# Mutating a minibinder against a HicB family antitoxin

The target is a type II toxin-antitoxin system HicB family antitoxin from Bacillota, possibly a single domain of it.

Target sequence: MKNNSYVYPAILSYESDGISIEFPDLPGCLPCANNIDEAIKNSKEAMALHLYDLEESNKEIPEPSSIDNIKLEKNETLLLVKVNMSLFRDDILNGKKEAPPPCTAGEDFKTVNPPHSS

Starting minibinder: SSEAYREALELLERLDEVVDDEQIDLIQERFAEIREKATGEDARILRAISARFARRIERVLQRRQ

This is the structural model for those sequences.
């Protein structure tokens, strides 16, 4: 099932060396950024690519979590990310899209625990 | 302290007039900047209204799908 657009919450974690981004509903979609402007841009690109891959693989598209069920730590903020999938698919077909490099691929870290768990 | 809260409320009001996804992105950016700079009581106030802000953004984004 392909939709024209999607909206998902993203959790931005402000750390000493940048902003780590995760989507509660999209495991493995883990962009990063150096500032909020970059975070918005990178989140859109990473989310669109992740959803495109799910669509092309005929995998289930998760429902977005309720904002009321998302708990944030002191160094975290919430960002609502919307992507226009029709425009994204067109850009893919025309060779205009490049996926942003993942800054935190998860597999490259020695730990997967949040730094603020205490 | 009340200045950060007043600015956050102005951002919420702008969401009722927004018709452009790019403007929504700018509003989210500004709220994040205000939160990042806030300390003490301002930080607590902005954290307390953050869910309300996010719900309004989500509603506006979904109206335009």
């Amino acid at each position: 099932m392909k939709n024209n657009s999607y909206v998902y919450p993203a959790i931005l974690s402000y750390e000493s060396d940048g902003i780590s981004i995760e989507f509660p509903d999209l495991p493995g979609c883990l962009p990063c950024a150096n500032n909020i402007d970059e975070a918005i841009k990178n989140s859109k690109e990473a989310m669109a690519l992740h959803l495109y891959d799910l669509e092309e693989s005929n995998k289930e598209i998760p429902e977005p979590s309720s904002i009321d069920n998302i708990k944030l730590e002191k160094n975290e903020t919430l960002l609502l990310v919307k992507v226009n999938m029709s425009l994204f698919r067109d850009d893919i077909l025309n060779g205009k899209k490049e996926a942003p490099p993942p800054c935190t691929a998860g597999e490259d870290f020695k730990t997967v625990n949040p730094p603020h768990s205490s | 302290s009340s200045e950060a809260y007043r600015e956050a409320l102005e951002l919420l009001e702008r969401l009722d007039e927004v018709v452009d996804d790019e403007q929504i992105d700018l509003i989210q950016e500004r709220f994040a900047e205000i939160r990042e700079k806030a300390t003490g009581e301002d930080a607590r106030i902005l954290r307390a209204i953050s869910a309300r802000f996010a719900r309004r953004i989500e509603r506006v984004l979904q109206r335009r799908q």

All structures here are computed, and every change in binding is a prediction, with nothing measured.

## Trial 1: D21E

D21, in the binder's second helix, lies against the target's K82 and forms a salt bridge with it. With D21E, predicted binding is weaker, so the starting sequence remains the working design.

The glutamate keeps both the contact and the salt bridge, which leaves the loss unexplained. Its extra methylene may make the same pairing harder to hold.

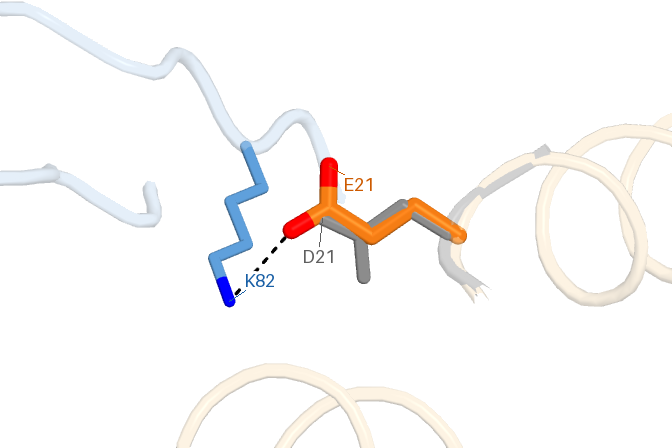
D21E beside the target's K82, with the old side chain in gray, the new one in orange and target residues in blue. Only one of the repeated predictions is pictured each time, with dashes for its possible hydrogen bonds; only those that persist from model to model count as bonds in the text.

## Trial 2: L61N

The binder's L61, in the third helix, rests on V7, L80 and K82, all in strands of the target. Predicted affinity decreases sharply with L61N, and the mutation is dropped.

The model no longer places the binder with confidence, so there are no new contacts to read. Valine, leucine and the aliphatic stem of lysine make a greasy surface, probably a poor home for a polar amide.

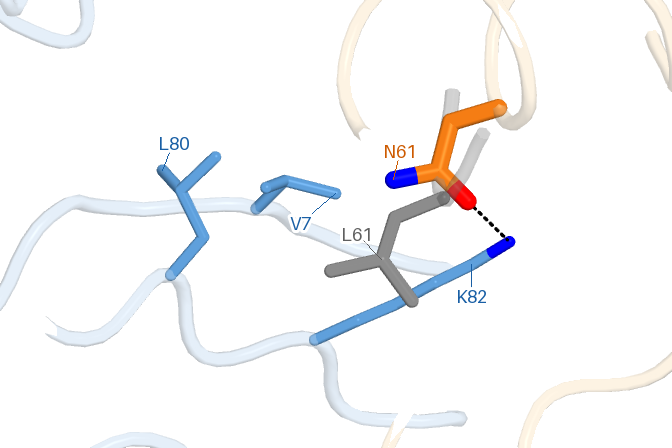
L61N with the target's V7, L80 and K82.

## Trial 3: D21S

D21S puts a small, neutral side chain in place of the binder aspartate that pairs with the target's K82. By the model, this variant is far less likely to bind, and D21 stays.

No reliable docking emerges. Serine cannot form a salt bridge, and since the still-acidic glutamate costs less, the charge seems to matter.

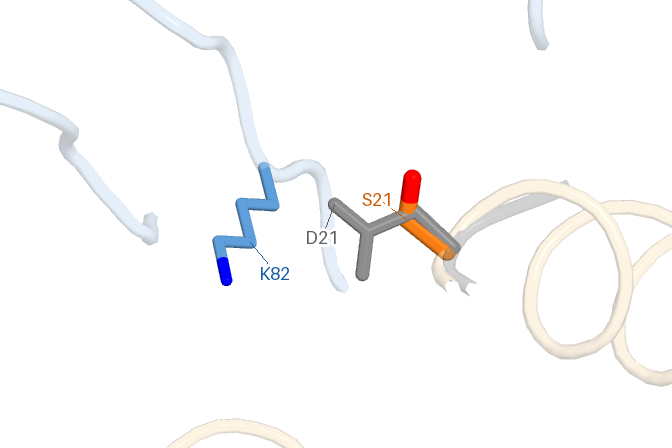
D21S near the target's K82.

## Trial 4: L61I

L61I swaps the binder leucine touching the target's V7, L80 and K82 for its isomer. It scores far below the working design and is not kept.

Isoleucine holds on to the target's V7 but loses L80 and K82. It branches at the beta carbon, closer to the backbone, and apparently cannot spread across the patch. Hydrophobicity alone is evidently not enough here.

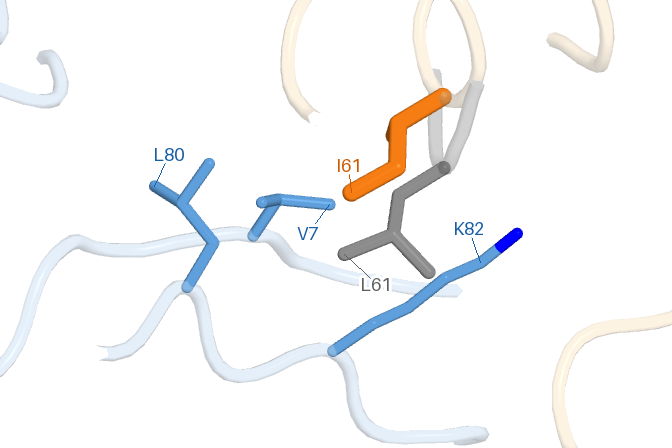
L61I against the target's V7, L80 and K82.

## Trial 5: R64I

R64 sits in the loop at the binder's C-terminal end and makes a backbone hydrogen bond to the target's K82. R64I leaves predicted binding about the same, and the working design keeps its arginine.

The isoleucine only grazes the target's K82, and the hydrogen bond is no longer seen. That bond probably contributes little, as often happens near a mobile chain end.

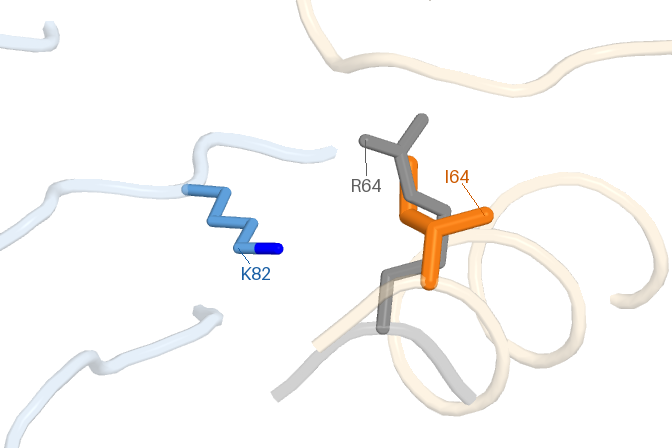
R64I next to the target's K82.

## Trial 6: E58Y

In the binder's third helix, E58 leans on the target's I67 and L80. Predicted affinity is essentially unchanged by E58Y, which is not carried forward.

The tyrosine still touches the target's L80 but trades I67 for V7. Exchanging one hydrophobic neighbor for another plausibly comes out even, and the acid does not appear to be needed.

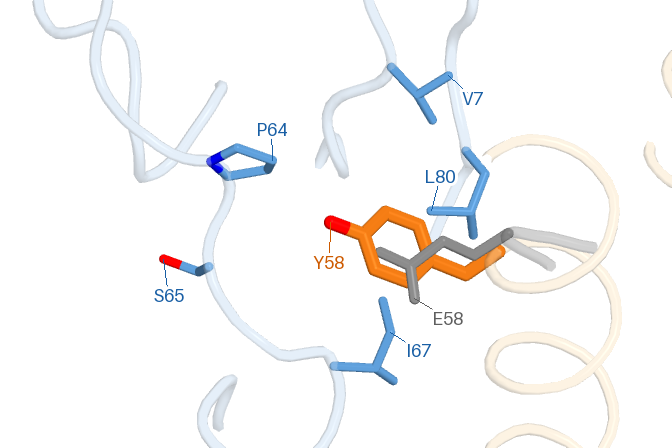
E58Y among the target's V7, P64, S65, I67 and L80.

## Trial 7: R47K

R47K shortens a basic residue in the binder's third helix that just brushes K74, in a target loop. The variant scores level with the working design, so R47 remains.

The lysine has no lasting contact with the target, while farther along the helix the binder's Q62 picks up the target's V7. Position 47 looks too peripheral for so conservative a change to register.

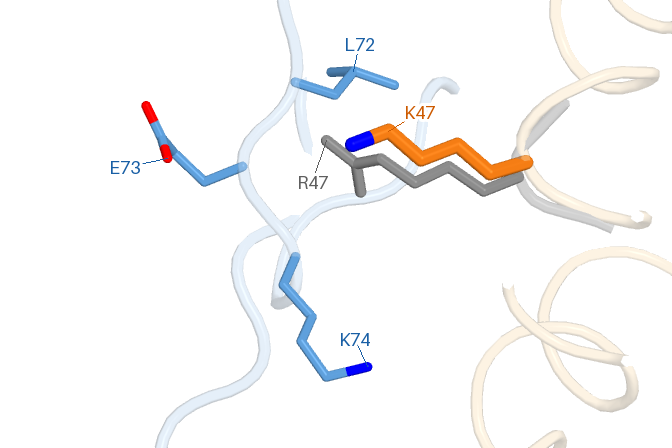
R47K near the target's L72, E73 and K74.

## Trial 8: E36R

The binder's E36, in the second helix, lies against Y14 on a target strand. E36R reverses its charge. Predicted binding is stronger, and this variant becomes the working design.

Arginine touches the same tyrosine, so the contacts alone do not account for the gain. A guanidinium group can make a cation-pi interaction with an aromatic ring, which a carboxylate cannot. That is a reasonable explanation, though an unconfirmed one.

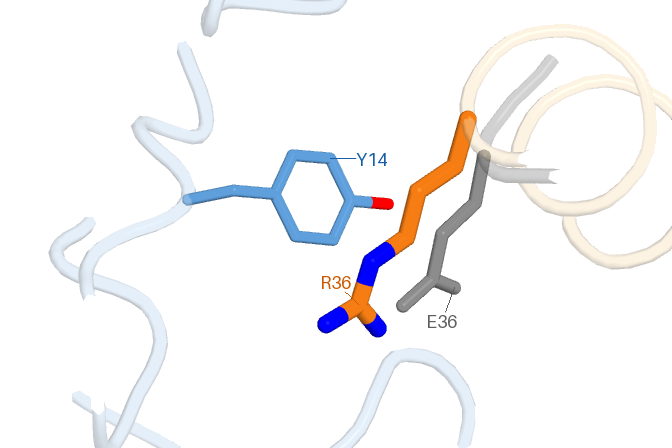
E36R beside the target's Y14.

## Trial 9: D25E

D25, in the binder's second helix, touches I40 and forms a salt bridge with K44, both on a target helix. Adding D25E to the working design decreases predicted affinity, and the aspartate is retained.

The glutamate keeps those interactions and also lies along the target's K44, while the binder's E29 gains contact with the target's I40. The added contact thus brings no benefit, and gives no clear reason for the loss. As at position 21, the shorter acid may simply fit the spacing better.

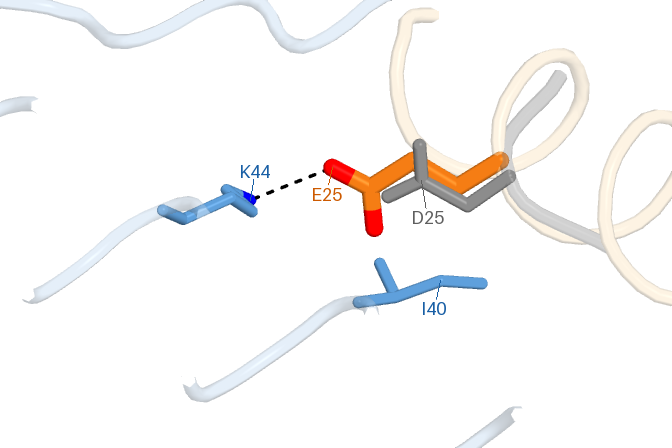
D25E with the target's I40 and K44.

## Trial 10: L61M

In the working design, the binder's L61 covers the target's V7, L80 and K82 and also makes a backbone hydrogen bond to K82. With L61M, the binder is about as likely to bind as before, by the model, and leucine stays.

Methionine reaches the same target residues, although the hydrogen bond drops out. Flexible and unbranched, it can presumably fill the space much as leucine does. Set beside asparagine and isoleucine, it suggests that this position needs a nonpolar side chain able to span the whole patch.

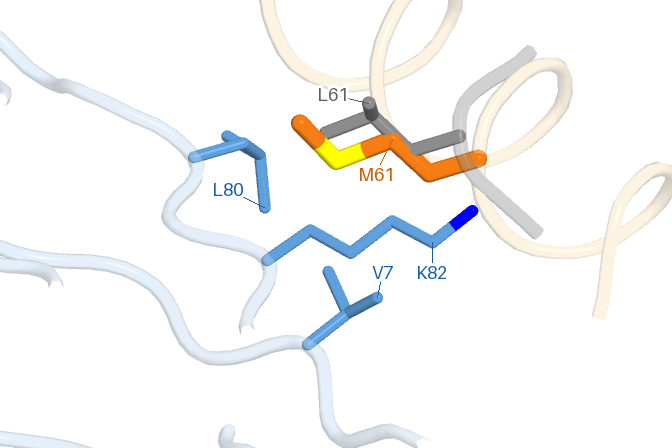
L61M against the target's V7, L80 and K82.

## Trial 11: Q28F

From the binder's second helix, Q28 lies across the target's L79 and L80 and hydrogen bonds to the backbone of L80. Predicted binding is much weaker with Q28F, so it is set aside.

The model finds no convincing arrangement of the complex. The neighboring leucines might seem to invite phenylalanine, but its ring cannot replace the amide's hydrogen bond and may be too bulky. This one mutation cannot separate the two effects.

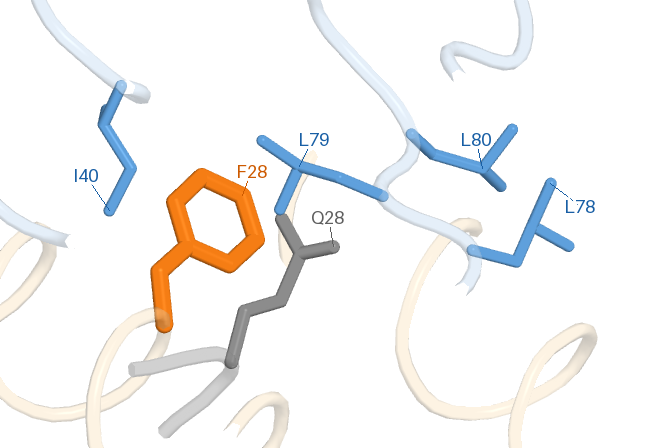
Q28F near the target's I40, L78, L79 and L80.

## Trial 12: E29D

The binder's E29, also in the second helix, contacts the target's I36 and D37, with its negative charge close to that of D37. E29D scores far below the working design, and the glutamate remains.

The binder's placement becomes uncertain, so the cause has to be inferred. Aspartate keeps the like charge but has less aliphatic chain to lay against the target's I36 and less freedom to turn away from D37. It is also a poorer helix former.

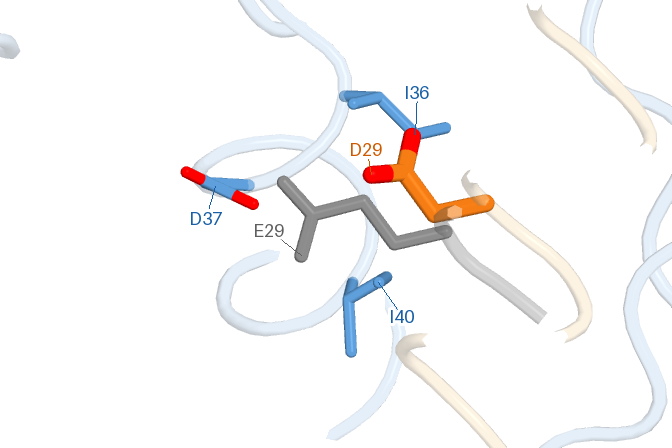
E29D with the target's I36, D37 and I40.

## Trial 13: D21W

D21W places a large aromatic ring where the binder's aspartate forms its salt bridge with the target's K82. Predicted affinity decreases steeply, and the working design is unchanged.

As with serine, the model cannot settle on a binding mode. Both a small and a large neutral residue lose heavily, while glutamate loses less. The simplest reading is that position 21 needs a negative charge, preferably at aspartate's length.

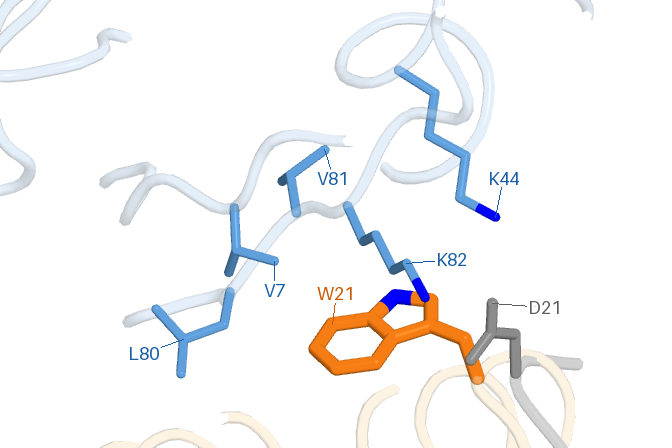
D21W among the target's V7, K44, L80, V81 and K82.

## Trial 14: A32L

A32, in the binder's second helix, touches the target's I36 with its methyl group. A32L makes the binder more likely to bind, by the model, and joins E36R in the working design.

Leucine keeps the target's I36 and extends to T77 on a strand, while the binder's E29 gains contact with the target's I40. The larger nonpolar side chain probably fills space that alanine leaves open between the target's helix and strand, burying more surface.

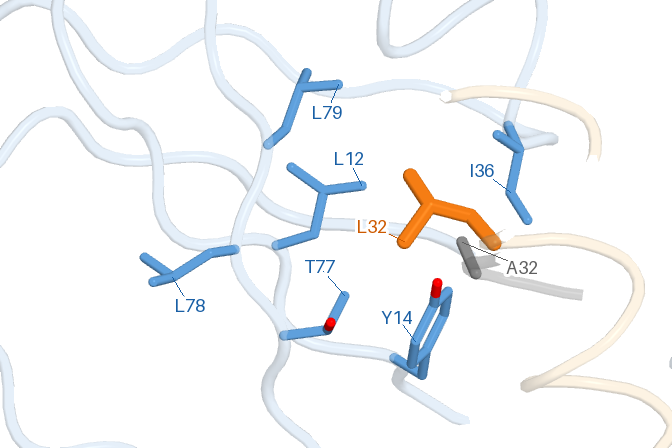
A32L surrounded by the target's L12, Y14, I36, T77, L78 and L79.

## Trial 15: L46A

L46A trims a leucine in the binder's third helix that makes no consistent contact with the target. Predicted binding is weaker, so L46 is kept.

Alanine does not engage the target either, and the interface offers no explanation. The leucine may help hold the binder's own helices together, supporting the binding face indirectly.

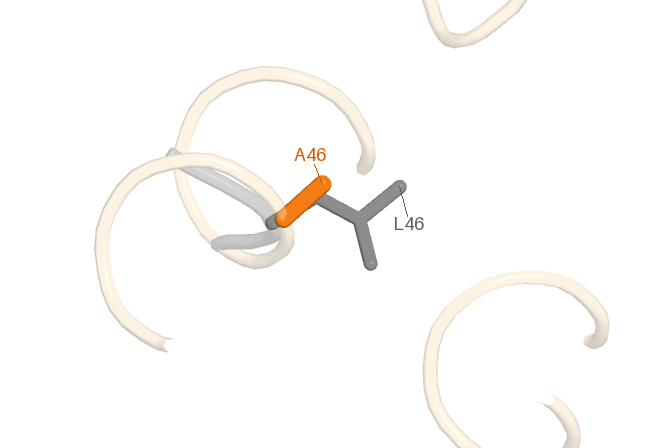
L46A on the binder, with no target residue near enough to be drawn.

## Trial 16: A54L

The binder's A54, in the third helix, is only just within reach of the target's I67, L78 and L80. A54L scores about even with the working design and is not adopted.

Leucine makes firmer contact with the target's L78 and L80, but the binder's Q62 loses its contact with the target's V7. The local gain may be offset by a small shift farther along the helix.

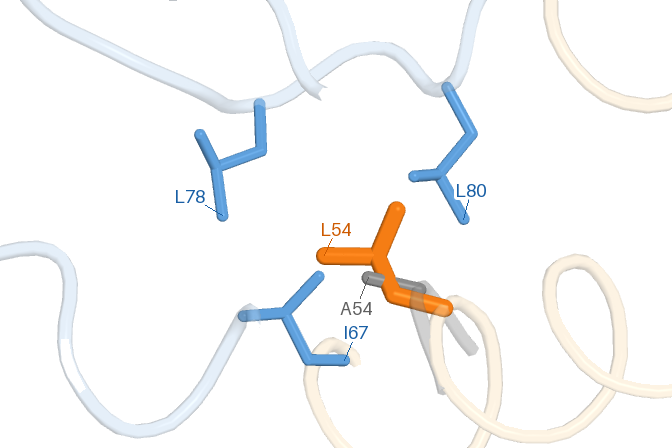
A54L facing the target's I67, L78 and L80.

## The resulting design

The best design carries A32L+E36R. Its predicted binding is far stronger than that of the starting minibinder, and its interface is modelled with confidence.

Final sequence: SSEAYREALELLERLDEVVDDEQIDLIQERFLEIRRKATGEDARILRAISARFARRIERVLQRRQ

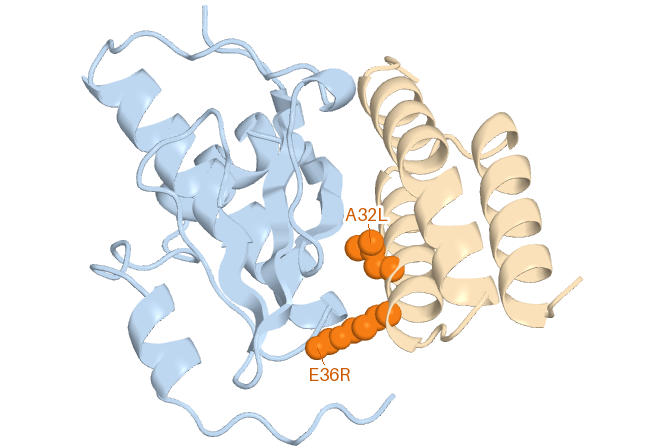
The whole final complex, with the target in pale blue, the binder in pale orange and the side chains of A32L+E36R as orange spheres.

## What the target wants from a binder

The predictions favor a binder whose second and third helices cover the target's hydrophobic surface around V7, I36 and L80, with well-placed polar contacts alongside. On the second helix, they favor aspartates at 21 and 25 for the target's K82 and K44, glutamine at 28 for the backbone of L80, and glutamate over aspartate at 29. They also prefer leucine at 32, between the target's I36 and T77, and arginine at 36, against Y14.

On the third helix, position 61 does best with leucine or methionine spanning the target's V7, L80 and K82. Binder positions 47, 54, 58 and 64 tolerate the mutations tried, without predicted gain. The binder's R35, R55 and I57 contact the target's T77, D68 and L80, respectively, but their importance is untested.

The predictions argue against removing the charge at binder position 21, changing the length of the acids at 21, 25 or 29, putting phenylalanine at 28, or putting asparagine or isoleucine at 61. They also favor leaving the binder's L46 intact, even though it has no steady contact with the target.